# Substitutions in a minibinder against a YkgJ family protein

The target is a bacterial YkgJ family cysteine cluster protein.

Target sequence: MFNKHSAKSGRKQAKRQKDEKREKNPCEKCIPAKCCMYFSIEIDEPEDEGDYDDLLWIIAHKDVEIYVNDDKWYLMVQTPCRFYDPVRGCLIYPRRPRICREHRLEECEFDEDYGFDLHFHSFEELDRYIRNNT

Starting binder sequence: MLDRLRRRFGDEFRFLYDNFVIRGDDRNFDYYERRYGRRFGRPRNKRDQLFSRIVRFHRDVRDWRRNNPGDFDLLRRIQRRFRRSLERFVRKFF

In silico complex, binder last:
Amino acid sequence: MFNKHSAKSGRKQAKRQKDEKREKNPCEKCIPAKCCMYFSIEIDEPEDEGDYDDLLWIIAHKDVEIYVNDDKWYLMVQTPCRFYDPVRGCLIYPRRPRICREHRLEECEFDEDYGFDLHFHSFEELDRYIRNNT
Amino acid sequence: MLDRLRRRFGDEFRFLYDNFVIRGDDRNFDYYERRYGRRFGRPRNKRDQLFSRIVRFHRDVRDWRRNNPGDFDLLRRIQRRFRRSLERFVRKFF
């Protein structure tokens, strides 16, 4: 059986090539690799009607979400990394930027509940929040 | 609360907490600030959310020490905000 992503298992298994004698890459089973599909950036907390209107303009764009955690506001952009290939994985793996190189398997997102305090997936959700809370 | 966090997040939590909350040891902070204090990246999983809180606290106390060392009301607010932040984290995930 082709292996599921096995972040908790380091055991060697009998396999067809010398590649099976090296560390398992659990990212091979994460298709598409979730950590390559988006990024997030902290933004200023909205304080007045103008700030909220700016956020409405931002989230009016496709593939843009906003979330809040621990009183910090973030923009999330759903955009695949240009170097991610669904067959080959990361095309620049040995030369990944530091943020990718420092990402550990324990930090992977396959089963993580982020527990955002607020999450706006759409213009309508943010607009509703504004109407109900301002 | 600390006992739950120590059990769940182990030695790395203990190291970060001891160095950056208890002692305020700044010697290796740049590495941890770069790793857990970034304003950009990916949404943080539970562990990284906790460690980000610790790193932000250390930075806030360091900035207080450098810029406002006589303003103990500010220091107490920084400490209270951190304690409340940890309490909310525990309620959310435990």

All structures and effects described here are computational predictions, with no laboratory measurement behind them.

## The binder surface near target Glu107

In round 1, Arg35Lys/Gly41Tyr is predicted to weaken binding. In binder helix 3, Arg35 forms a salt bridge with target Glu107, whereas the shorter lysine finds no stable partner. In the following loop, Tyr41 keeps glycine's backbone hydrogen bond to target Ser40 and adds packing against target Tyr67 and Tyr74. Its neighbours Arg39, Phe40 and Arg42 each lose a packing contact, suggesting that the ring disturbs the loop.

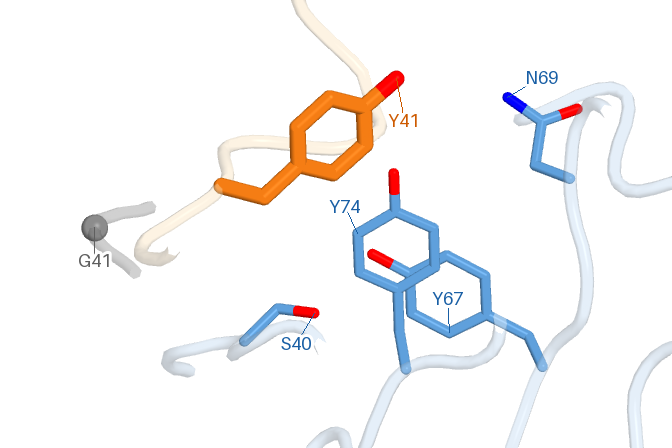
Gly41Tyr near target Ser40, Tyr67, Asn69 and Tyr74, with the old binder overlaid on the new pose (old side chain gray, new orange, target residues blue). Dashes in these pictures mark polar contacts in a single prediction; the discussion ignores those that don't recur across predictions.

Round 2 tests Arg47Trp/Arg53Lys, and the predicted effect is strongly negative. Both positions lie in binder helix 4. Trp47 rests against target Glu107 but cannot replace arginine's salt bridge to it. Lys53 keeps the salt bridge to target Asp70 while losing the packing there. The missing charge pair at 47 is a plausible cause, although the substitutions are not tested separately.

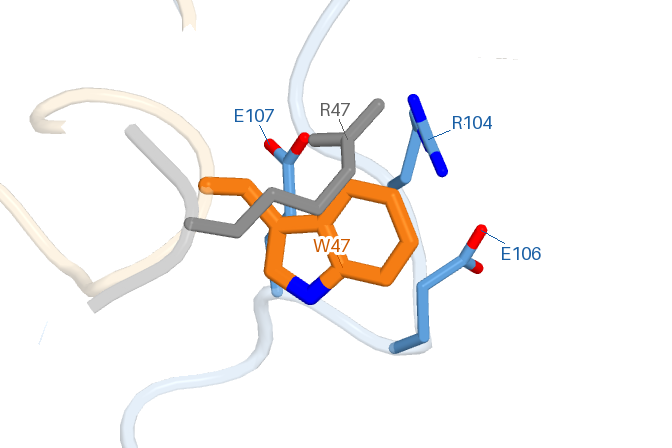
Arg47Trp with target Arg104, Glu106 and Glu107.

The round 3 variant, Glu12Gly/Arg47Asp, is expected to be a much weaker binder. It cannot be placed reliably on the target, so its contacts are unknown. Aspartate at 47 would turn the attraction to target Glu107 into repulsion. Binder Glu12 has no consistent target contact beforehand, but glycine could destabilize helix 2.

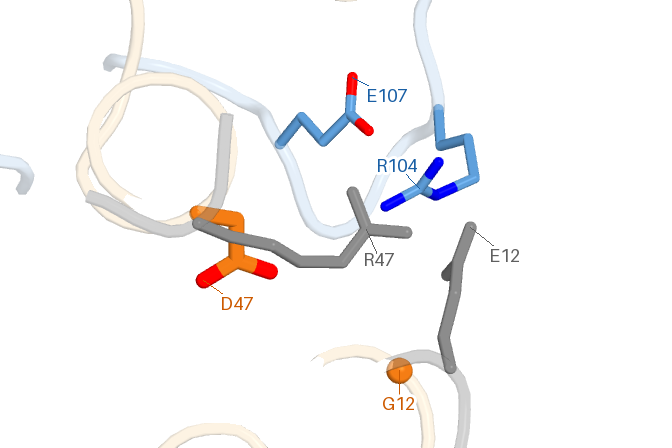
Arg47Asp and Glu12Gly with target Arg104 and Glu107.

In round 4, Arg35Asn/Asn45Thr is predicted to weaken binding substantially. Asn35 gives up the salt bridge to target Glu107 and only grazes target Glu102. In the binder loop, Thr45 lies against target Glu107, whereas asparagine lies against target Glu112. Binder Arg44 also loses its hydrogen bond to target Tyr74, so the disturbance appears to spread along the loop.

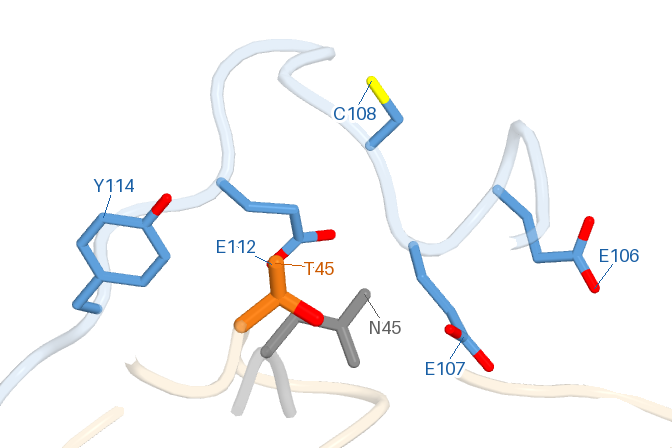
Asn45Thr with target Glu106, Glu107, Cys108, Glu112 and Tyr114.

## The binder loop and its flanking helices

For Arg38Lys/Arg88Glu in round 5, the predicted effect is negative. Binder Arg38 packs against target Ile99, a contact that lysine scarcely maintains. In helix 5, Arg88 forms salt bridges with target Asp70 and Asp71, and glutamate keeps neither. An acid is probably a poor match for this acidic target loop.

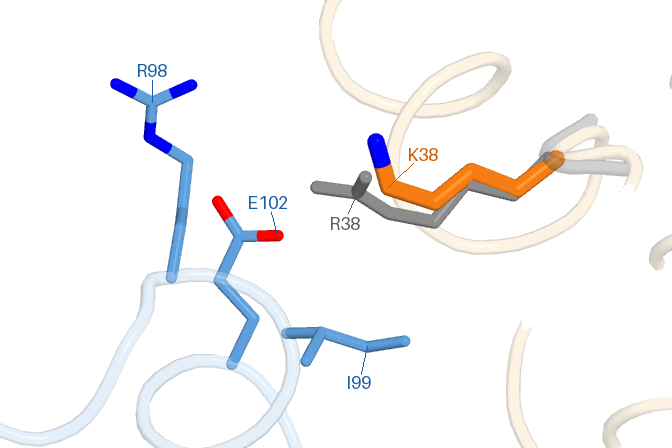
Arg38Lys with target Arg98, Ile99 and Glu102.

Round 6 introduces Tyr31Leu/Lys46Glu, which is predicted to weaken binding greatly. Binder position 31 has no lasting target contact with either side chain. Lys46, at the start of helix 4, brushes target Glu112 and Asp113, while glutamate makes no stable contact and may be repelled by them. The bonds from binder Arg47 to target Glu107 and from binder Arg44 to target Tyr74 also disappear, which may matter more.

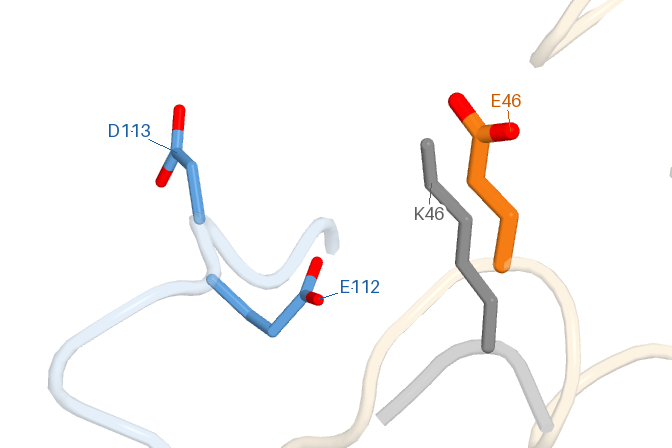
Lys46Glu with target Glu112 and Asp113.

Arg35Asp/Arg53Glu, in round 7, is expected to be a far weaker binder. Each arginine's salt bridge gives way to a pairing of like charges: binder Asp35 sits near target Glu102, and binder Glu53 near target Asp70. Glu53 gains a salt bridge to target Lys72, but this apparently does not compensate.

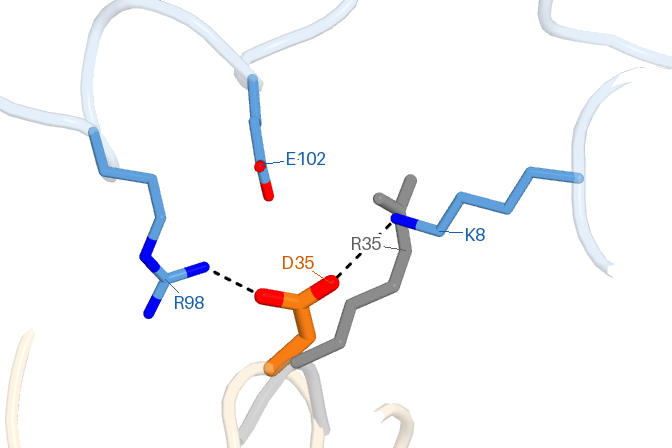
Arg35Asp near target Lys8, Arg98 and Glu102, with the old binder overlaid on the new pose.

In round 8, Arg38Phe/Arg56Gln has a large negative predicted effect. No dependable bound arrangement emerges. In the starting design, Arg38 packs against target Ile99, while Arg56 in helix 4 pairs with target Glu42, leans on target Lys72 and hydrogen-bonds to target Tyr74. Neutral glutamine cannot supply that salt bridge, though the phenylalanine may share responsibility.

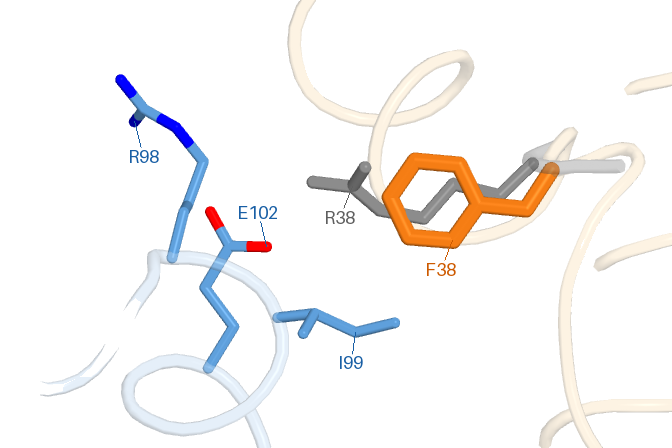
Arg38Phe near target Arg98, Ile99 and Glu102, with the variant overlaid on the earlier design's pose.

Round 9 tests Arg35Tyr/Phe40Trp, which is predicted to leave binding about unchanged and is not retained. Tyr35 trades the salt bridge to target Glu107 for packing against target Ile99 and Glu102. Trp40 keeps phenylalanine's contact with target Ile41 but loses that with Ile99, and binder Tyr31 gains contacts with target Arg98. Position 35 therefore need not be charged, perhaps because aromatic packing can substitute.

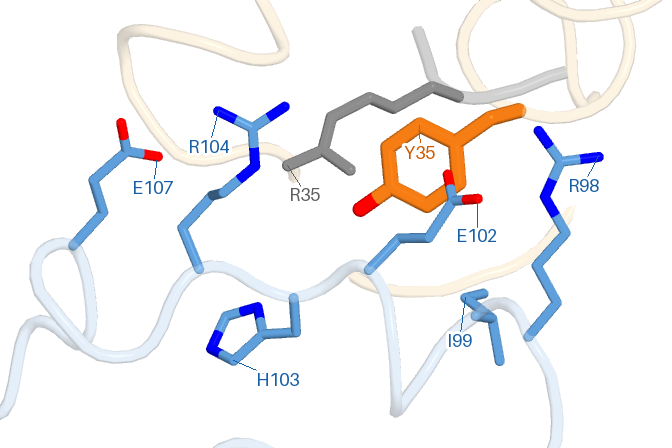
Arg35Tyr with target Arg98, Ile99, Glu102, His103, Arg104 and Glu107.

## Contacts around target Asn69, Asp70 and Gly115

In round 10, Gly41Ala/Lys92Ile is predicted to weaken binding. Ala41 loses the backbone hydrogen bond to target Ser40. In helix 5, Lys92 hydrogen-bonds to target Asn69 and the Gly115 backbone and forms a salt bridge with target Asp117. Isoleucine, lacking a polar tip, retains only the packing against Gly115. Either loss could explain the result.

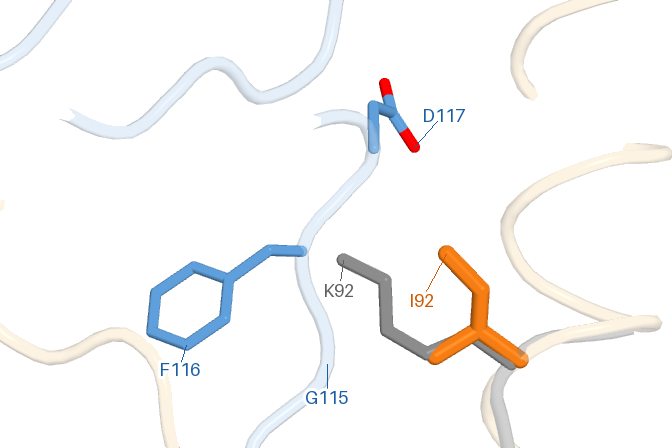
Lys92Ile near target Gly115, Phe116 and Asp117, with the old binder overlaid on the new pose.

The predicted effect of Gln49Leu/Phe93Met in round 11 is strongly negative. The complex is too uncertain to interpret. Leucine cannot reproduce the hydrogen bonds from Gln49, in helix 4, to target Asn69 and the Tyr114 backbone. Methionine removes the binder ring that lies against target Tyr114 and Gly115. Their separate contributions are unknown.

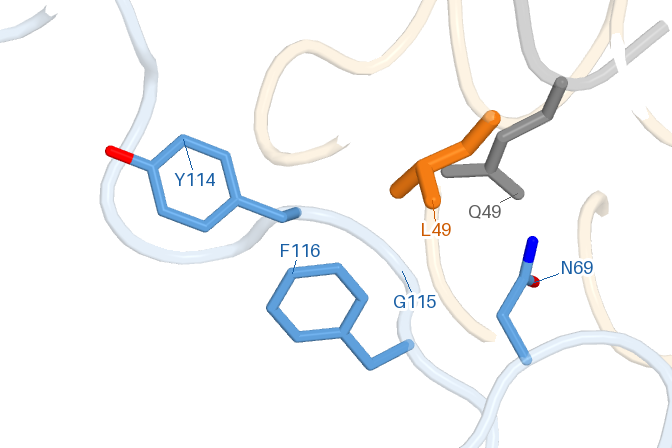
Gln49Leu with target Asn69, Tyr114, Gly115 and Phe116.

Round 12 introduces Arg34Tyr/Gln49Glu, which is predicted to strengthen binding and becomes the best design so far. In helix 3, Arg34 packs against target Arg98 despite their like charges. Tyrosine keeps the packing, removes the repulsion and adds a hydrogen bond to the target Ile99 backbone. Glu49 loses both of glutamine's hydrogen bonds, resting against target Asn69 and near the like-charged Asp70. The contacts thus point to Tyr34 as the likelier contributor, without isolating it.

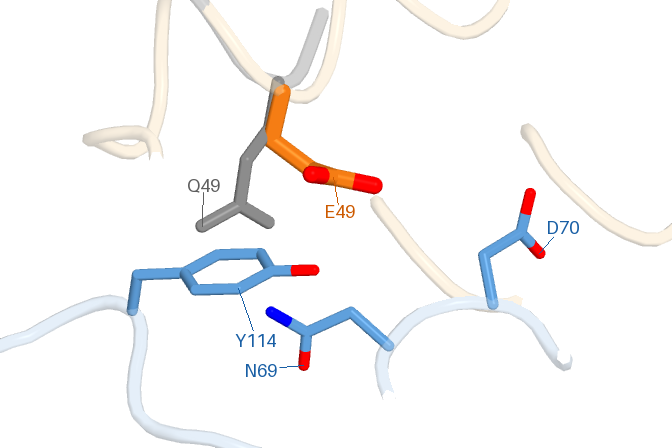
Gln49Glu with target Asn69, Asp70 and Tyr114.

In round 13, Tyr34Arg/Arg53Ile is expected to be a weaker binder than this new design. Restoring arginine at 34 brings back the repulsion with target Arg98 and removes the bond to the target Ile99 backbone, although a salt bridge to target Glu102 forms. Ile53 hardly reaches target Asp70 and cannot pair with its charge. Both substitutions may contribute.

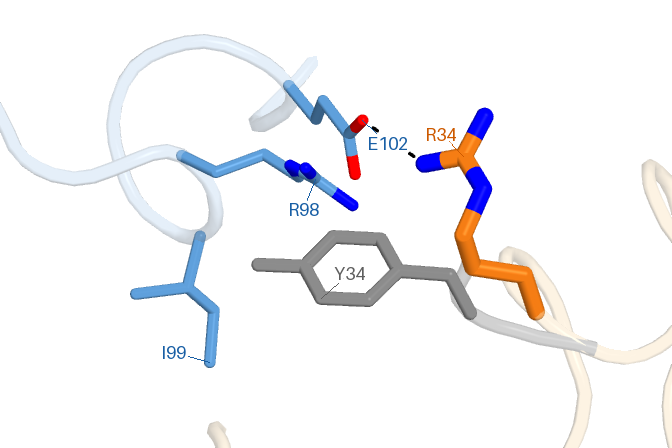
Tyr34Arg with target Arg98, Ile99 and Glu102.

Ser85Phe/Arg88Asp, in round 14, is predicted to weaken binding severely. The variant has no trustworthy placement on the target. In the best design so far, both helix 5 residues engage target Asp70, Ser85 through a hydrogen bond and Arg88 through a salt bridge. A bulky nonpolar ring and an acid can replace neither, consistent with round 5.

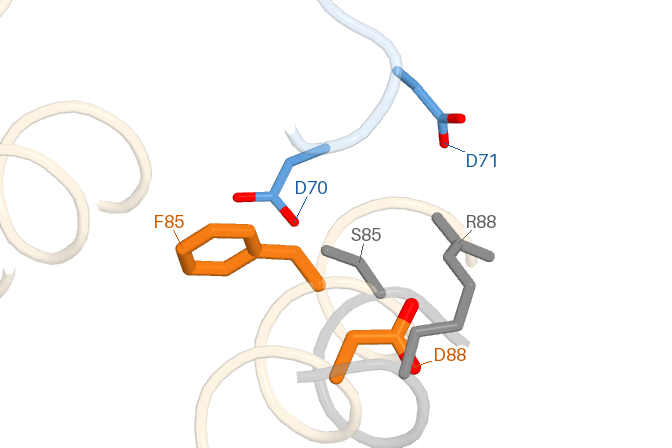
Ser85Phe and Arg88Asp with target Asp70 and Asp71.

## Binder positions 40 to 46 and nearby helices

For Phe40Tyr/Arg44Met in round 15, the predicted effect is negative. Tyr40 keeps the contact with target Ile41 but loses Ile99. The same loss is tolerated with tryptophan in round 9, where Tyr35 covers Ile99. Met44 only skims target Tyr74 and Tyr114 and lacks arginine's hydrogen bond to Tyr74, which may leave the loop less firmly held.

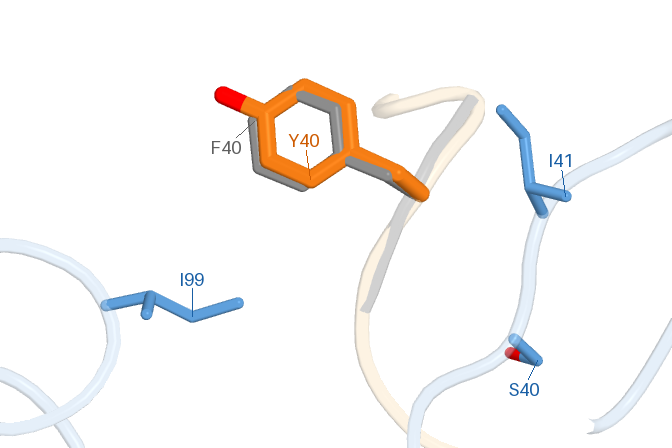
Phe40Tyr with target Ser40, Ile41 and Ile99.

In round 16, Tyr34Arg/Arg44Lys is predicted to weaken binding. Arg34 makes only slight contact with target Arg98 and loses the bond to the target Ile99 backbone. Lys44 preserves the positive charge but not the hydrogen bond to target Tyr74, merely brushing target Glu109 and Tyr114. Arginine's reach and shape may matter here beyond its charge.

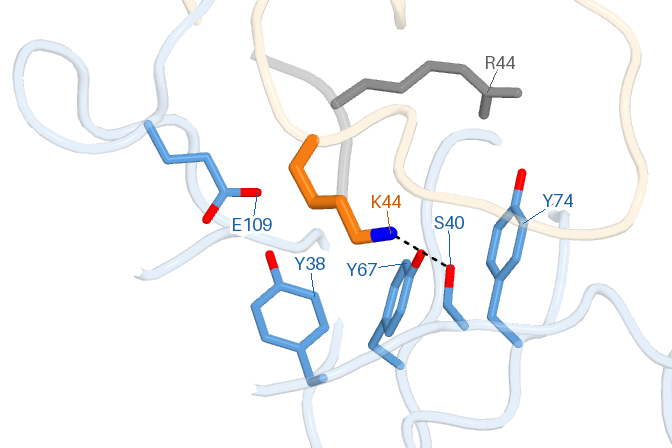
Arg44Lys with target Tyr38, Ser40, Tyr67, Tyr74 and Glu109.

Round 17 tests Lys46Tyr/Arg81Gly, for which the predicted effect is roughly neutral, so it is not carried forward. Lys46 only grazes target Asp113, whereas tyrosine packs along target Glu112, Asp113 and Tyr114 and forms a backbone hydrogen bond with Glu112. Binder position 81 has no stable target contact either way. The added contacts do not explain the flat outcome, though glycine within helix 5 could carry an offsetting cost.

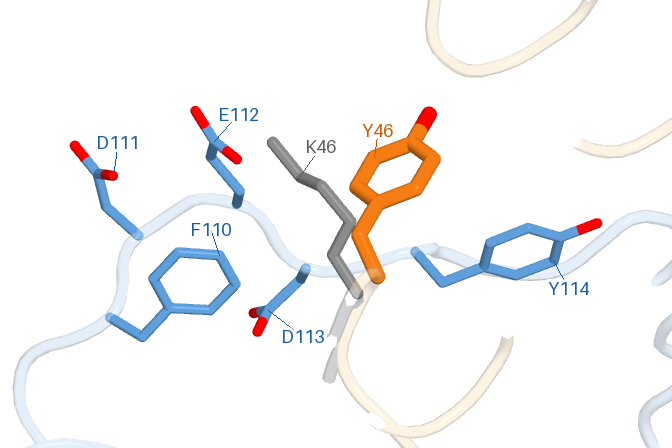
Lys46Tyr with target Phe110, Asp111, Glu112, Asp113 and Tyr114.

The round 18 variant, Arg6Ser/Lys46Gly, is expected to be a stronger binder and becomes the best design so far. Position 6, in helix 1, makes no lasting target contact before or after, and Gly46 only just meets target Tyr114. The gains appear elsewhere: binder Phe89 and Lys92 now pack against Tyr114, and Lys92 shifts a hydrogen bond from the target Gly115 backbone to that of Phe116. Glycine may let this region settle differently, but the direct contacts do not explain the improvement.

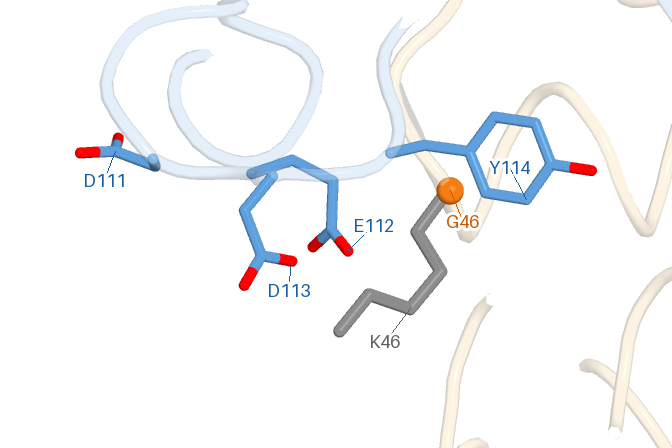
Lys46Gly with target Asp111, Glu112, Asp113 and Tyr114.

Round 19 applies Tyr34Arg/Arg44Lys to this updated design, and the predicted effect is again negative. Arg34 sits near the like-charged target Arg98 without tyrosine's packing or backbone bond, and Lys44 fails to hydrogen-bond to target Tyr74. The agreement with round 16 supports keeping Tyr34 and Arg44, without showing which matters more.

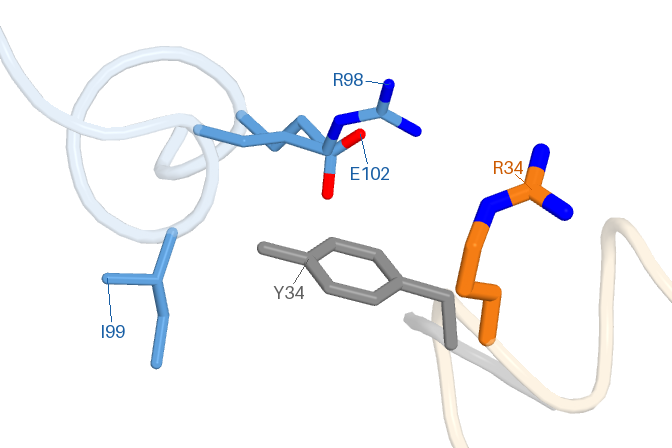
Tyr34Arg with target Arg98, Ile99 and Glu102.

## What the target wants from a binder

The best design overall comes from round 18 and carries Arg6Ser/Arg34Tyr/Lys46Gly/Gln49Glu. Its modelled interface is confident, and it is predicted to bind more strongly than the starting design.

Final binder sequence: MLDRLSRRFGDEFRFLYDNFVIRGDDRNFDYYEYRYGRRFGRPRNGRDELFSRIVRFHRDVRDWRRNNPGDFDLLRRIQRRFRRSLERFVRKFF

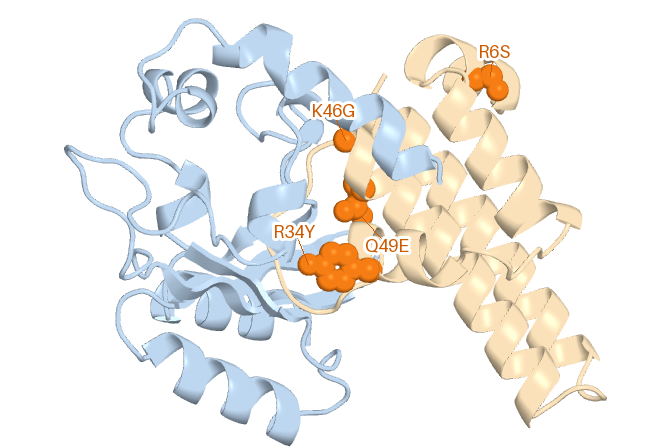
The whole final complex, with the target pale blue, the binder pale orange and side chains that differ from the start as orange spheres.

Because substitutions come in pairs, preferences at single positions are inferences. The predictions favor positive binder side chains opposite the target's acids: Arg47 at Glu107, Arg53 and Arg88 at Asp70 and its surroundings, Arg56 at Glu42, and Lys92 at Asp117. Binder Ser85 adds a hydrogen bond to target Asp70. Beside target Arg98, they instead favor tyrosine at binder position 34, while position 35 accommodates arginine or, alongside Trp40, tyrosine.

In the binder loop, the predictions favor Arg38 and Phe40 against target Ile99, Gly41 bonded to the target Ser40 backbone, and Arg44 reaching target Tyr74. Binder Pro43, never varied, nestles among target Tyr38, Tyr67, Met76 and Phe116. Around target Tyr114, the preferred combination is binder Gly46, a polar residue at 49, and the rings of Phe89 and Phe93.

The predictions argue against acids at binder positions 35, 46, 47, 53 and 88, adding a side chain at 41, and treating lysine as interchangeable with an interface arginine.